Designing a minibinder against phosphoethanolamine N-methyltransferase

How does a small protein hold on to a surface that is part backbone, part grease and part charge? That is the problem posed by this site on a eukaryotic phosphoethanolamine N-methyltransferase. A beta strand offers backbone hydrogen bonds, while the surrounding helices and loops mix aromatic rings with charged groups. Covering any polar group here means taking away its water and owing it a new partner.

Here is the target: MFQRIMSWLKPGGKLLITDYARSDSEPTPAFAAYIAQRGYDLRPIKAYGRLLEEAGFVDVVAEDRTEQFIDCLDSELSRVEADKAAFVERFGEPGYSAVVDGWNDKLARARAGEQRWGLFVATKPLQ

And here is our 64-residue starting design: MFRYDFVLYVEIEDFEEQKEAIKEVVKEFIKKHAPDKKPEDILLLFSDSKTDKLINLKDEFGIS

This is the structural model for those sequences.
């Protein structure tokens, strides 16, 4: 995949990705089941960066931004909860509950440290 | 940036030359990395050097 993307870039061109990742620890059975059910291809942040380097990218940045991701989700969840009536009018009570429950589950996995969120920047060599 | 669960940004040399290959690879990439994300949770943005245009792949490929 990354080698195909590399072939498209202009020399010195940049690639930016934000993506889910996982901790360096062996997944708990529950987290492993979650990954398998969703079809995710999750890896540790540094391993993600190494895949970009192995594809030939230079100046690779691989940063764990999970704390920022949690802060963003908390803020958006608070806005949705504060404006529940408007949300329910547009999407219904079951729609509201599905969003709130889904975000709380995501927050729980991120706070437990097993699910991470990463920022990746990479550069095609000038040649 | 933080308002999206998944972002793919690429500074491409020539979008039209690779358009069909991009469509296939991006579809595979979404399947592997964001299989259950709503369109509003992802950003797919290509900066085309040939035309100096910024291309939103959701608009270009009719993803909504």

The binder lays its first strand along target K14 to T18 and rests its helix against target M1, R4 and W8. Every structure is modelled, and each effect on binding is a computer's judgement of that modelled interface, with nothing measured. Each round alters the baseline, our best design so far.

1. We begin in the binder's first strand with F to V at position 6, where the ring lies against target D19. Predicted affinity rises, and this becomes the baseline. The valine touches target Y20 instead, and the binder's helix picks up contacts with target I5 and W8. A compact, strand-favoring residue may let the binder settle more comfortably.

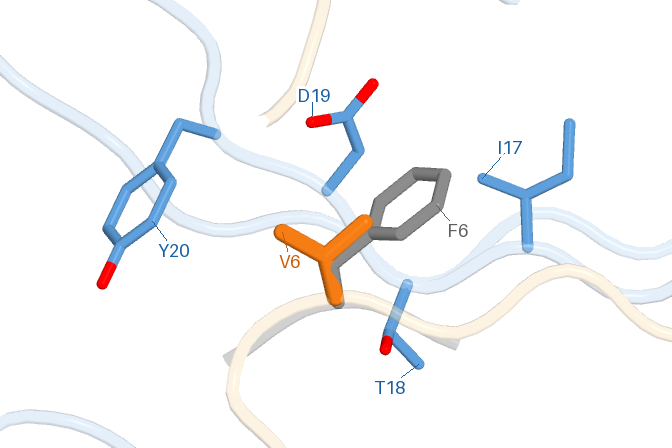
F to V at position 6 near target T18, D19 and Y20, with the old side chain gray, the new one orange and target residues blue. Only one of the repeated predictions is pictured each time, with dashes for its possible hydrogen bonds; the description keeps to bonds found in a majority of the models.

2. Along the same strand, we try V to E at position 10, a valine nestled against target I5 and L9. The modelled interaction gets weaker, so valine stays. The binder adopts a different pose, with the glutamate hydrogen-bonded to target T18. Presumably a charge is unwelcome in the original greasy spot.

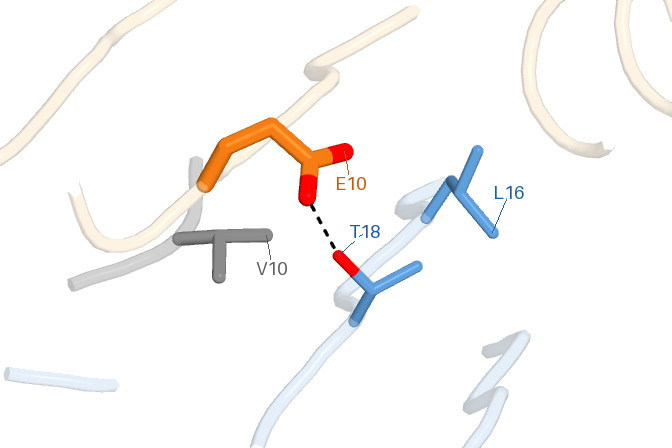
V to E at position 10, with the old binder laid onto the new pose beside target L16 and T18.

3. Now two changes: V to T at position 7, whose backbone pairs with target T18, and A to D at position 21, a helix residue touching target W8. The design is predicted to bind more tightly, and both carry forward. The threonine adds a side-chain hydrogen bond to T18, while the aspartate forms a salt bridge with target R4 and a hydrogen bond with W8. Each polar group finds a partner, though we cannot divide the credit.

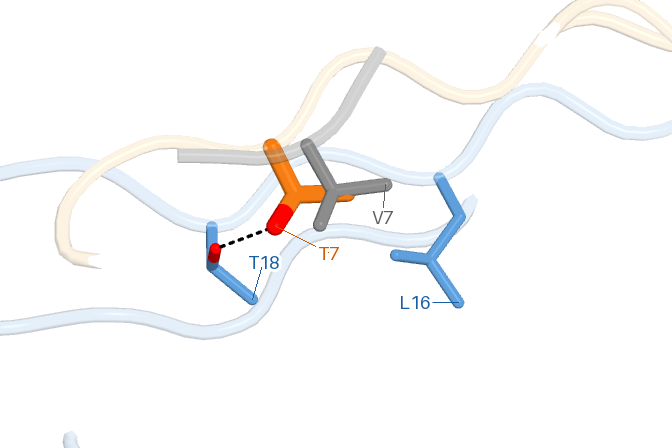
V to T at position 7, with target L16 and T18.

4. Next is I to V at position 12, where the binder's strand ends against target W8. Predicted affinity falls, and we keep isoleucine. Valine still reaches the ring, but binder D21 no longer rests against it. Losing one carbon probably loosens the fit around this tryptophan.

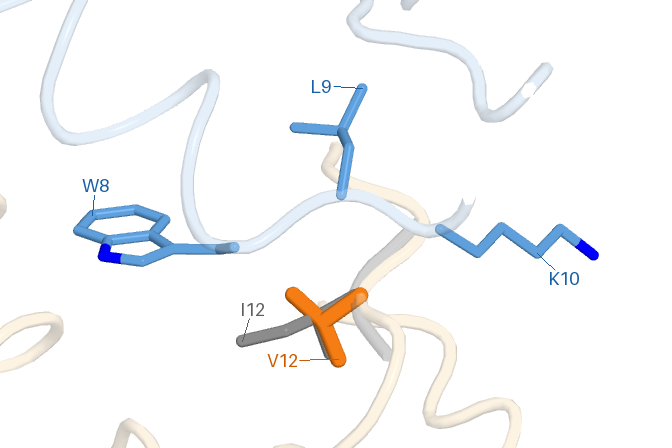
I to V at position 12, with target W8, L9 and K10.

5. Consider D to E at position 5. This loop aspartate makes a salt bridge with target K106, a hydrogen bond to Y20 and a backbone bond to W117. Predicted affinity is essentially unchanged, and the baseline stands. Glutamate keeps all those interactions, suggesting that either length of acid fits.

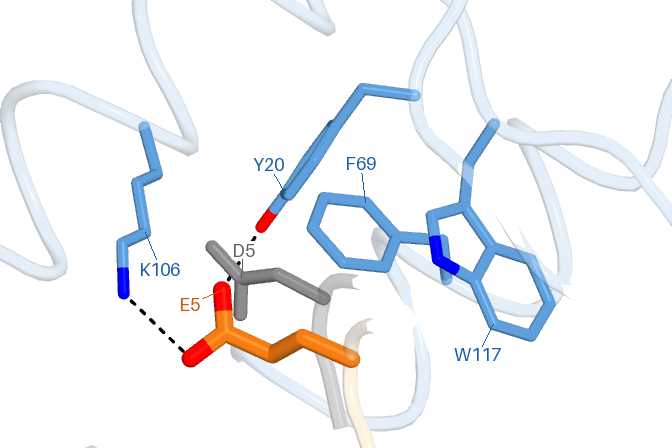
D to E at position 5, with target Y20, K106 and W117.

6. This round combines V to N at position 6, I to V at position 12 and S to A at position 49. The old residues respectively graze target T18 to Y20, lean on W8 and brush K10. The variant is inferior by the score and is dropped. The asparagine hydrogen-bonds to target D19, but binder D5 loses its links to Y20 and K106. That may hurt, although the change at position 12 was already unfavorable alone.

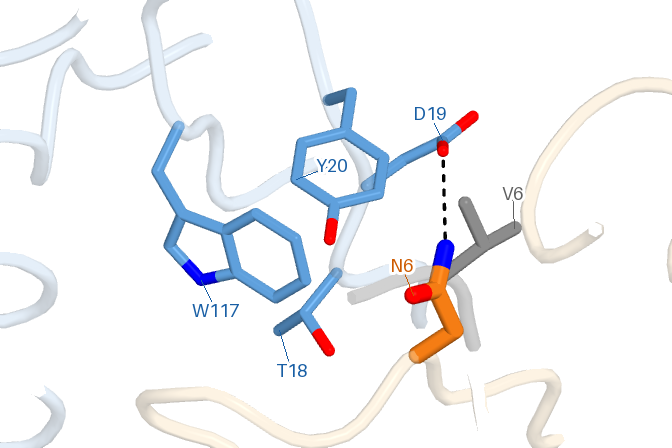
V to N at position 6, with target D19, Y20 and W117.

7. We return to the valine touching target L9, with V to L at position 10. The modelled interaction holds steady, so we retain valine. Leucine reaches further, to target I5, W8 and L15. The patch apparently accepts a larger aliphatic group without rewarding it.

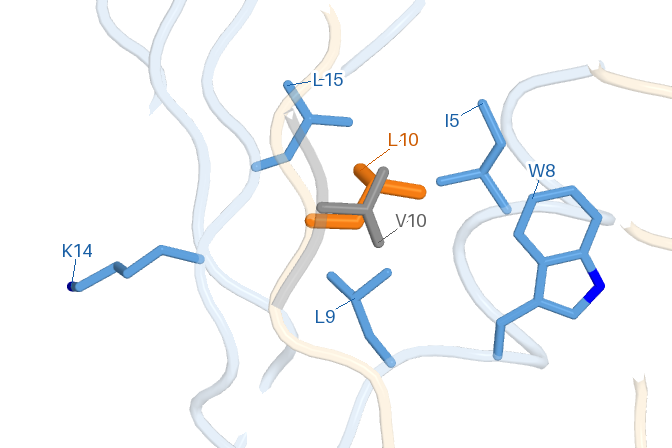
V to L at position 10, with target I5, W8, L9 and L15.

8. In the binder's helix, we make F to L at position 29, which sits against target M1. Predicted affinity is lower, and phenylalanine remains. Leucine still meets M1, but binder E28 loses touch with it, and binder H33 with target Y48. The broad ring may support this stretch of the interface better.

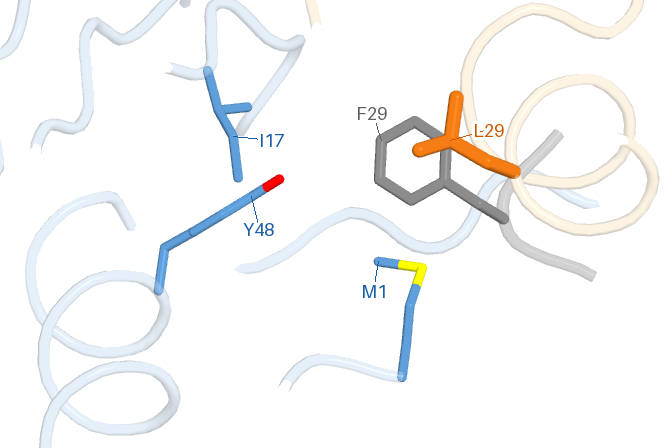
F to L at position 29, with target M1, I17 and Y48.

9. Here we pair D to E at position 5, the partner of target K106, with F to L at position 29, beside target M1. This design is predicted to bind more weakly, and we set it aside. The acid keeps its bonds, while the helix sheds the same contacts as in round 8. The single changes point to the leucine as the cause.

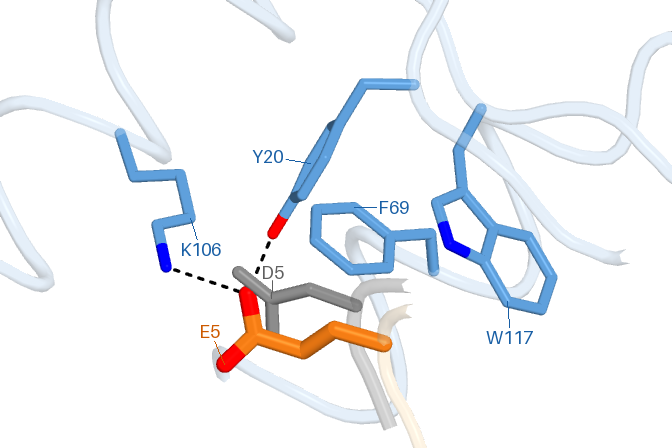
D to E at position 5, with target Y20, F69, K106 and W117.

10. Now D to E at position 5 comes with D to Q at position 41. Both are loop acids, the first bridging to target K106 and the second only skimming it. The score shows no real difference, and neither is adopted. Glutamate preserves the bridge and glutamine has no lasting target contact, so position 41 seems peripheral.

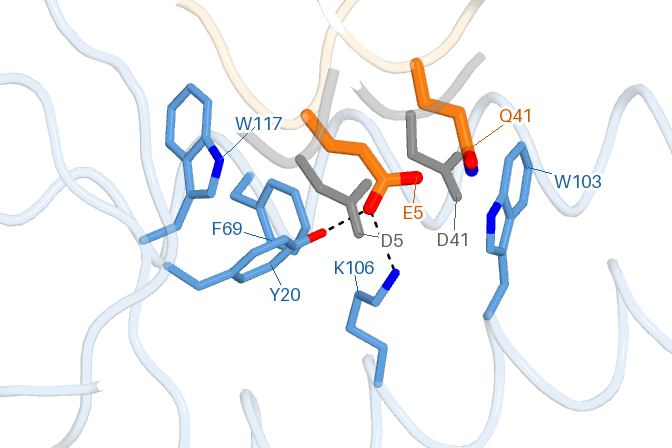
D to E at position 5 and D to Q at position 41, with target Y20, W103 and K106.

11. We try R to V at position 3, a loop residue just reaching target C72 and E76, and F to M at position 29, against target M1. Predicted affinity falls, leaving the baseline in place. The valine gains hydrophobic contacts with target F69, C72, L73 and W117, yet the helix loses what it lost with leucine. Removing the ring is a plausible cause, though this pair does not isolate it.

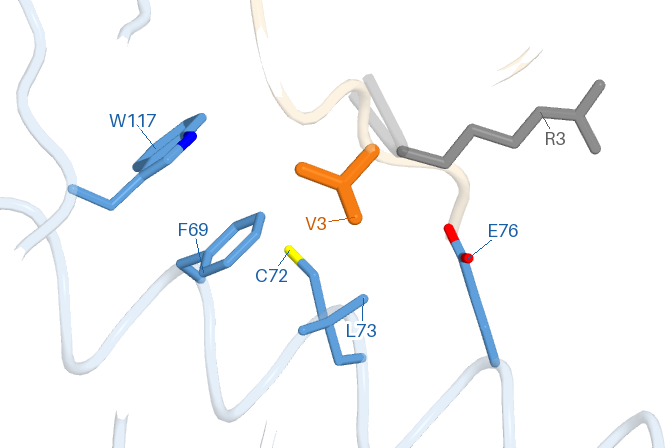
R to V at position 3, with target F69, C72, L73 and W117.

12. What about Y to F at position 9, a strand residue that lies on target L16 and pairs with its backbone? Predicted affinity stays level, and tyrosine is kept. Phenylalanine makes the same contacts, so the hydroxyl appears dispensable.

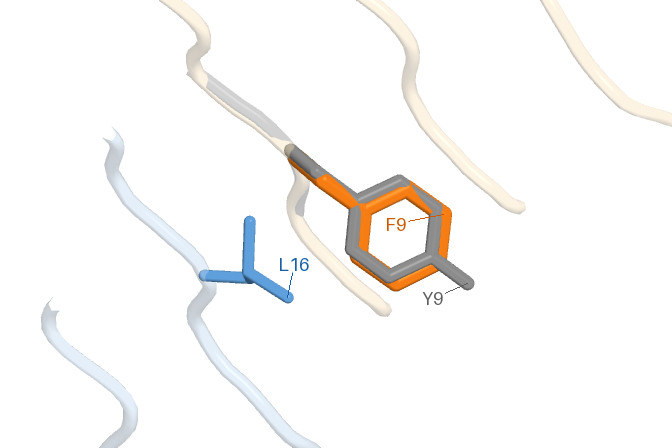
Y to F at position 9, with target L16.

13. Take three changes together: D to Q at position 5, V to F at position 10 and E to Y at position 13. The originals engage, in turn, target Y20 and K106, target L9, and target W8 and K10. The modelled interaction gets weaker, and none is retained. The phenylalanine spreads across target I5, W8, L9 and L15, but glutamine loses the Y20 and K106 interactions, and tyrosine loses the backbone bond to W8. Those polar losses may outweigh the added hydrophobic contact.

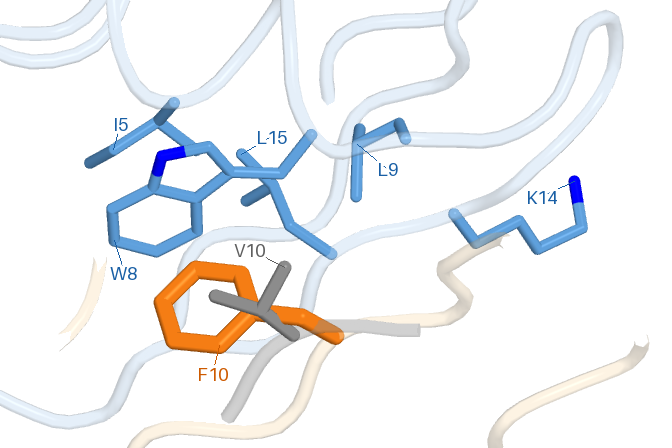
V to F at position 10, with target I5, W8, L9 and L15.

14. Next come E to M at position 13, backbone-bonded to target W8, and V to D at position 25, tucked against target R4, I5 and W8. Predicted affinity is far lower, so both are discarded. Methionine keeps the backbone bond. The new aspartate bridges to R4 but leaves I5, and binder D21 loses its hold on both R4 and W8. Most likely, a charge in this hydrophobic cluster disrupts a good existing arrangement, though it is not tested alone.

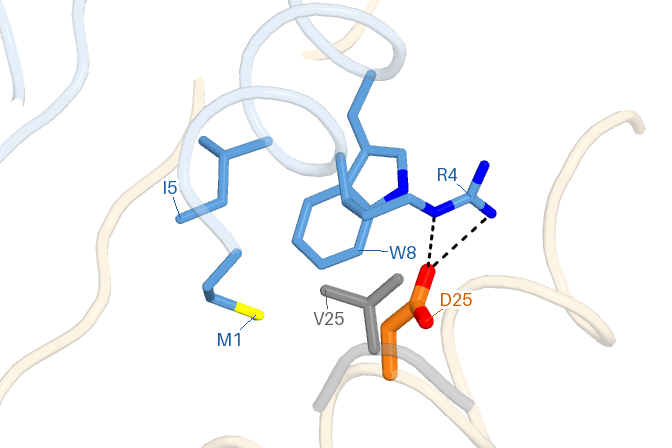
V to D at position 25, with target R4, I5 and W8.

15. We shorten a helix residue touching target W8, with Q to N at position 18. The design is about equal by the score, and glutamine stays. Asparagine still contacts the ring, so length seems to matter little here.

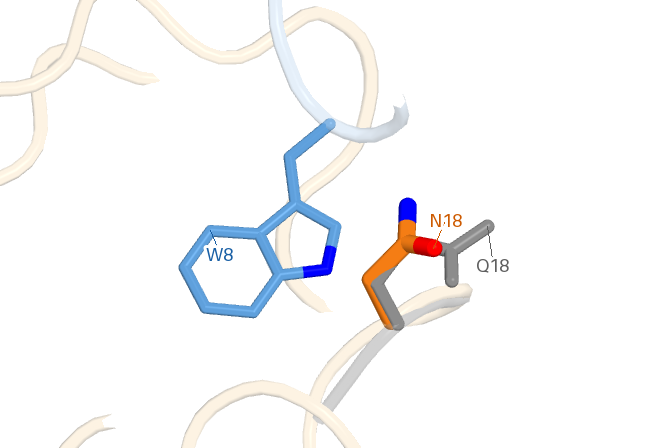
Q to N at position 18, with target W8.

16. This time D to E at position 5, by target Y20 and K106, accompanies L to N at position 8, a strand residue resting on target I17. The variant is far inferior by the score and goes no further. The model cannot place the binder reliably, so we have no new contacts to read. Since glutamate alone was neutral, suspicion falls on asparagine, a poor strand former that removes a hydrophobic support.

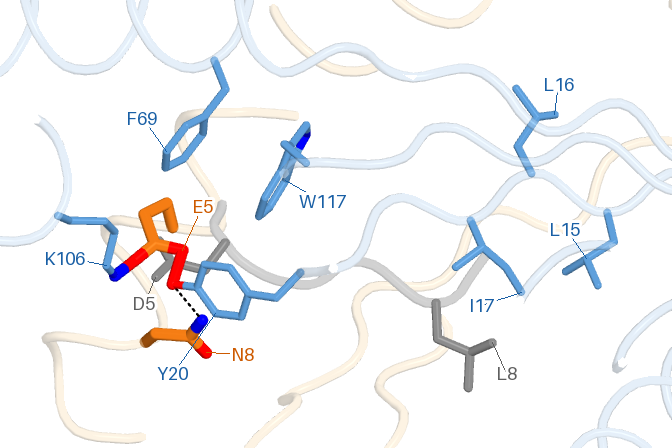
D to E at position 5 and L to N at position 8, with target I17, Y20 and K106.

17. We introduce aromatics: T to W at position 7, H to Y at position 33 and K to W at position 37. The old residues hydrogen-bond to target T18, hydrogen-bond to D19 and lie against Y20, respectively. Predicted affinity falls sharply, and the baseline is unaltered. Position 7 keeps its backbone pairing and reaches target L16 but loses its side-chain bond. The tyrosine still bonds to D19, and position 37 still touches Y20. Crowding is possible, but these contacts do not explain so large a drop.

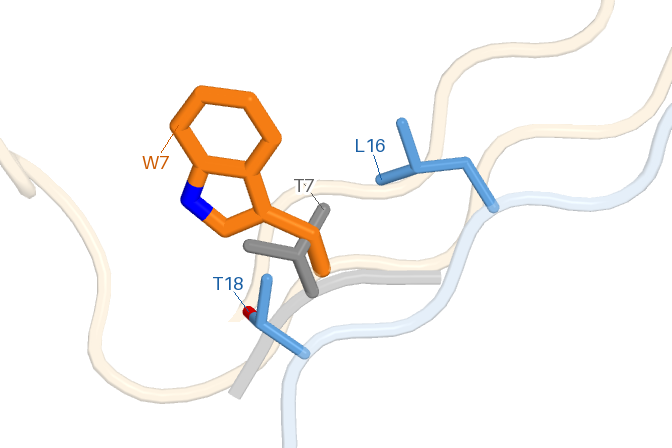
T to W at position 7, with target L16 and T18.

18. In the binder's loops, we combine D to E at position 5, K to L at position 37 and K to M at position 38. The acid bridges to target K106, the first lysine lies on target Y20 near the like-charged R109, and the second has no regular partner. The modelled interaction gets stronger, and all three enter the baseline. Leucine keeps Y20 without the repulsion, methionine reaches target V99, and glutamate adds a hydrogen bond to target W103. With glutamate neutral alone, the lysine replacements probably matter, though neither is isolated. The helix contacts lost in round 8 vanish here too, so they cannot by themselves explain that result.

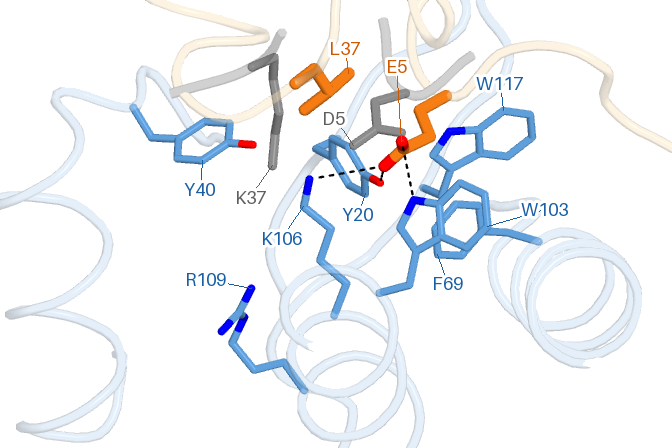
D to E at position 5 and K to L at position 37, with target Y20, W103, K106 and R109.

19. We test R to F at position 3, currently without a stable target contact, and Q to D at position 18, beside target W8. Predicted affinity hardly moves, and neither change is taken up. The aspartate still touches W8. The phenylalanine settles on target F69, C72, L73 and E76, but binder F2 gives up C72 and W117, so neighbors may simply be trading places.

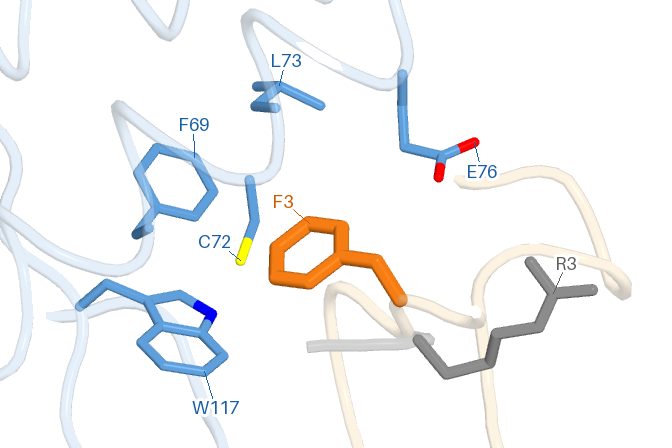
R to F at position 3, with target F69, C72, L73 and E76.

The best design is therefore the one from round 18: MFRYEVTLYVEIEDFEEQKEDIKEVVKEFIKKHAPDLMPEDILLLFSDSKTDKLINLKDEFGIS

It carries binder E5, V6, T7, D21, L37 and M38. Its interface is modelled with confidence, and it is predicted to bind far more tightly than the starting design.

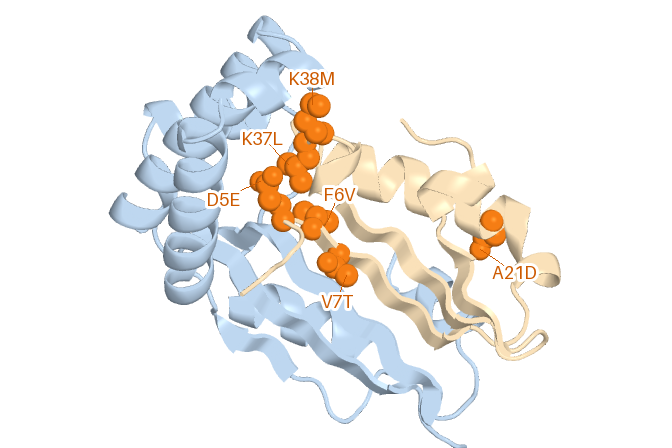
The final complex, with the target pale blue, the binder pale orange and side chains that differ from the start as orange spheres.

So what does this target want? The predictions favor a strand paired through binder positions 7, 9 and 11, with compact valine at 6, threonine at 7 to meet target T18, and hydrophobic residues at 8 and 10. Around target W8, they favor isoleucine at binder position 12, valine at 25 and an aspartate at 21 that also reaches target R4. Against target M1, they prefer phenylalanine at binder position 29. In the binder's loops, the favored combination is an acid at 5 for target K106, with nonpolar residues at 37 and 38 facing target Y20 and V99.

The predictions argue against polar groups at the binder's hydrophobic positions 8, 10 and 25, smaller side chains at 12 and 29, and several bulky rings introduced at once. Extra contact at positions 3 and 10 brings no computed gain. What they favor is a side chain that suits its neighbors and leaves the existing bonds intact.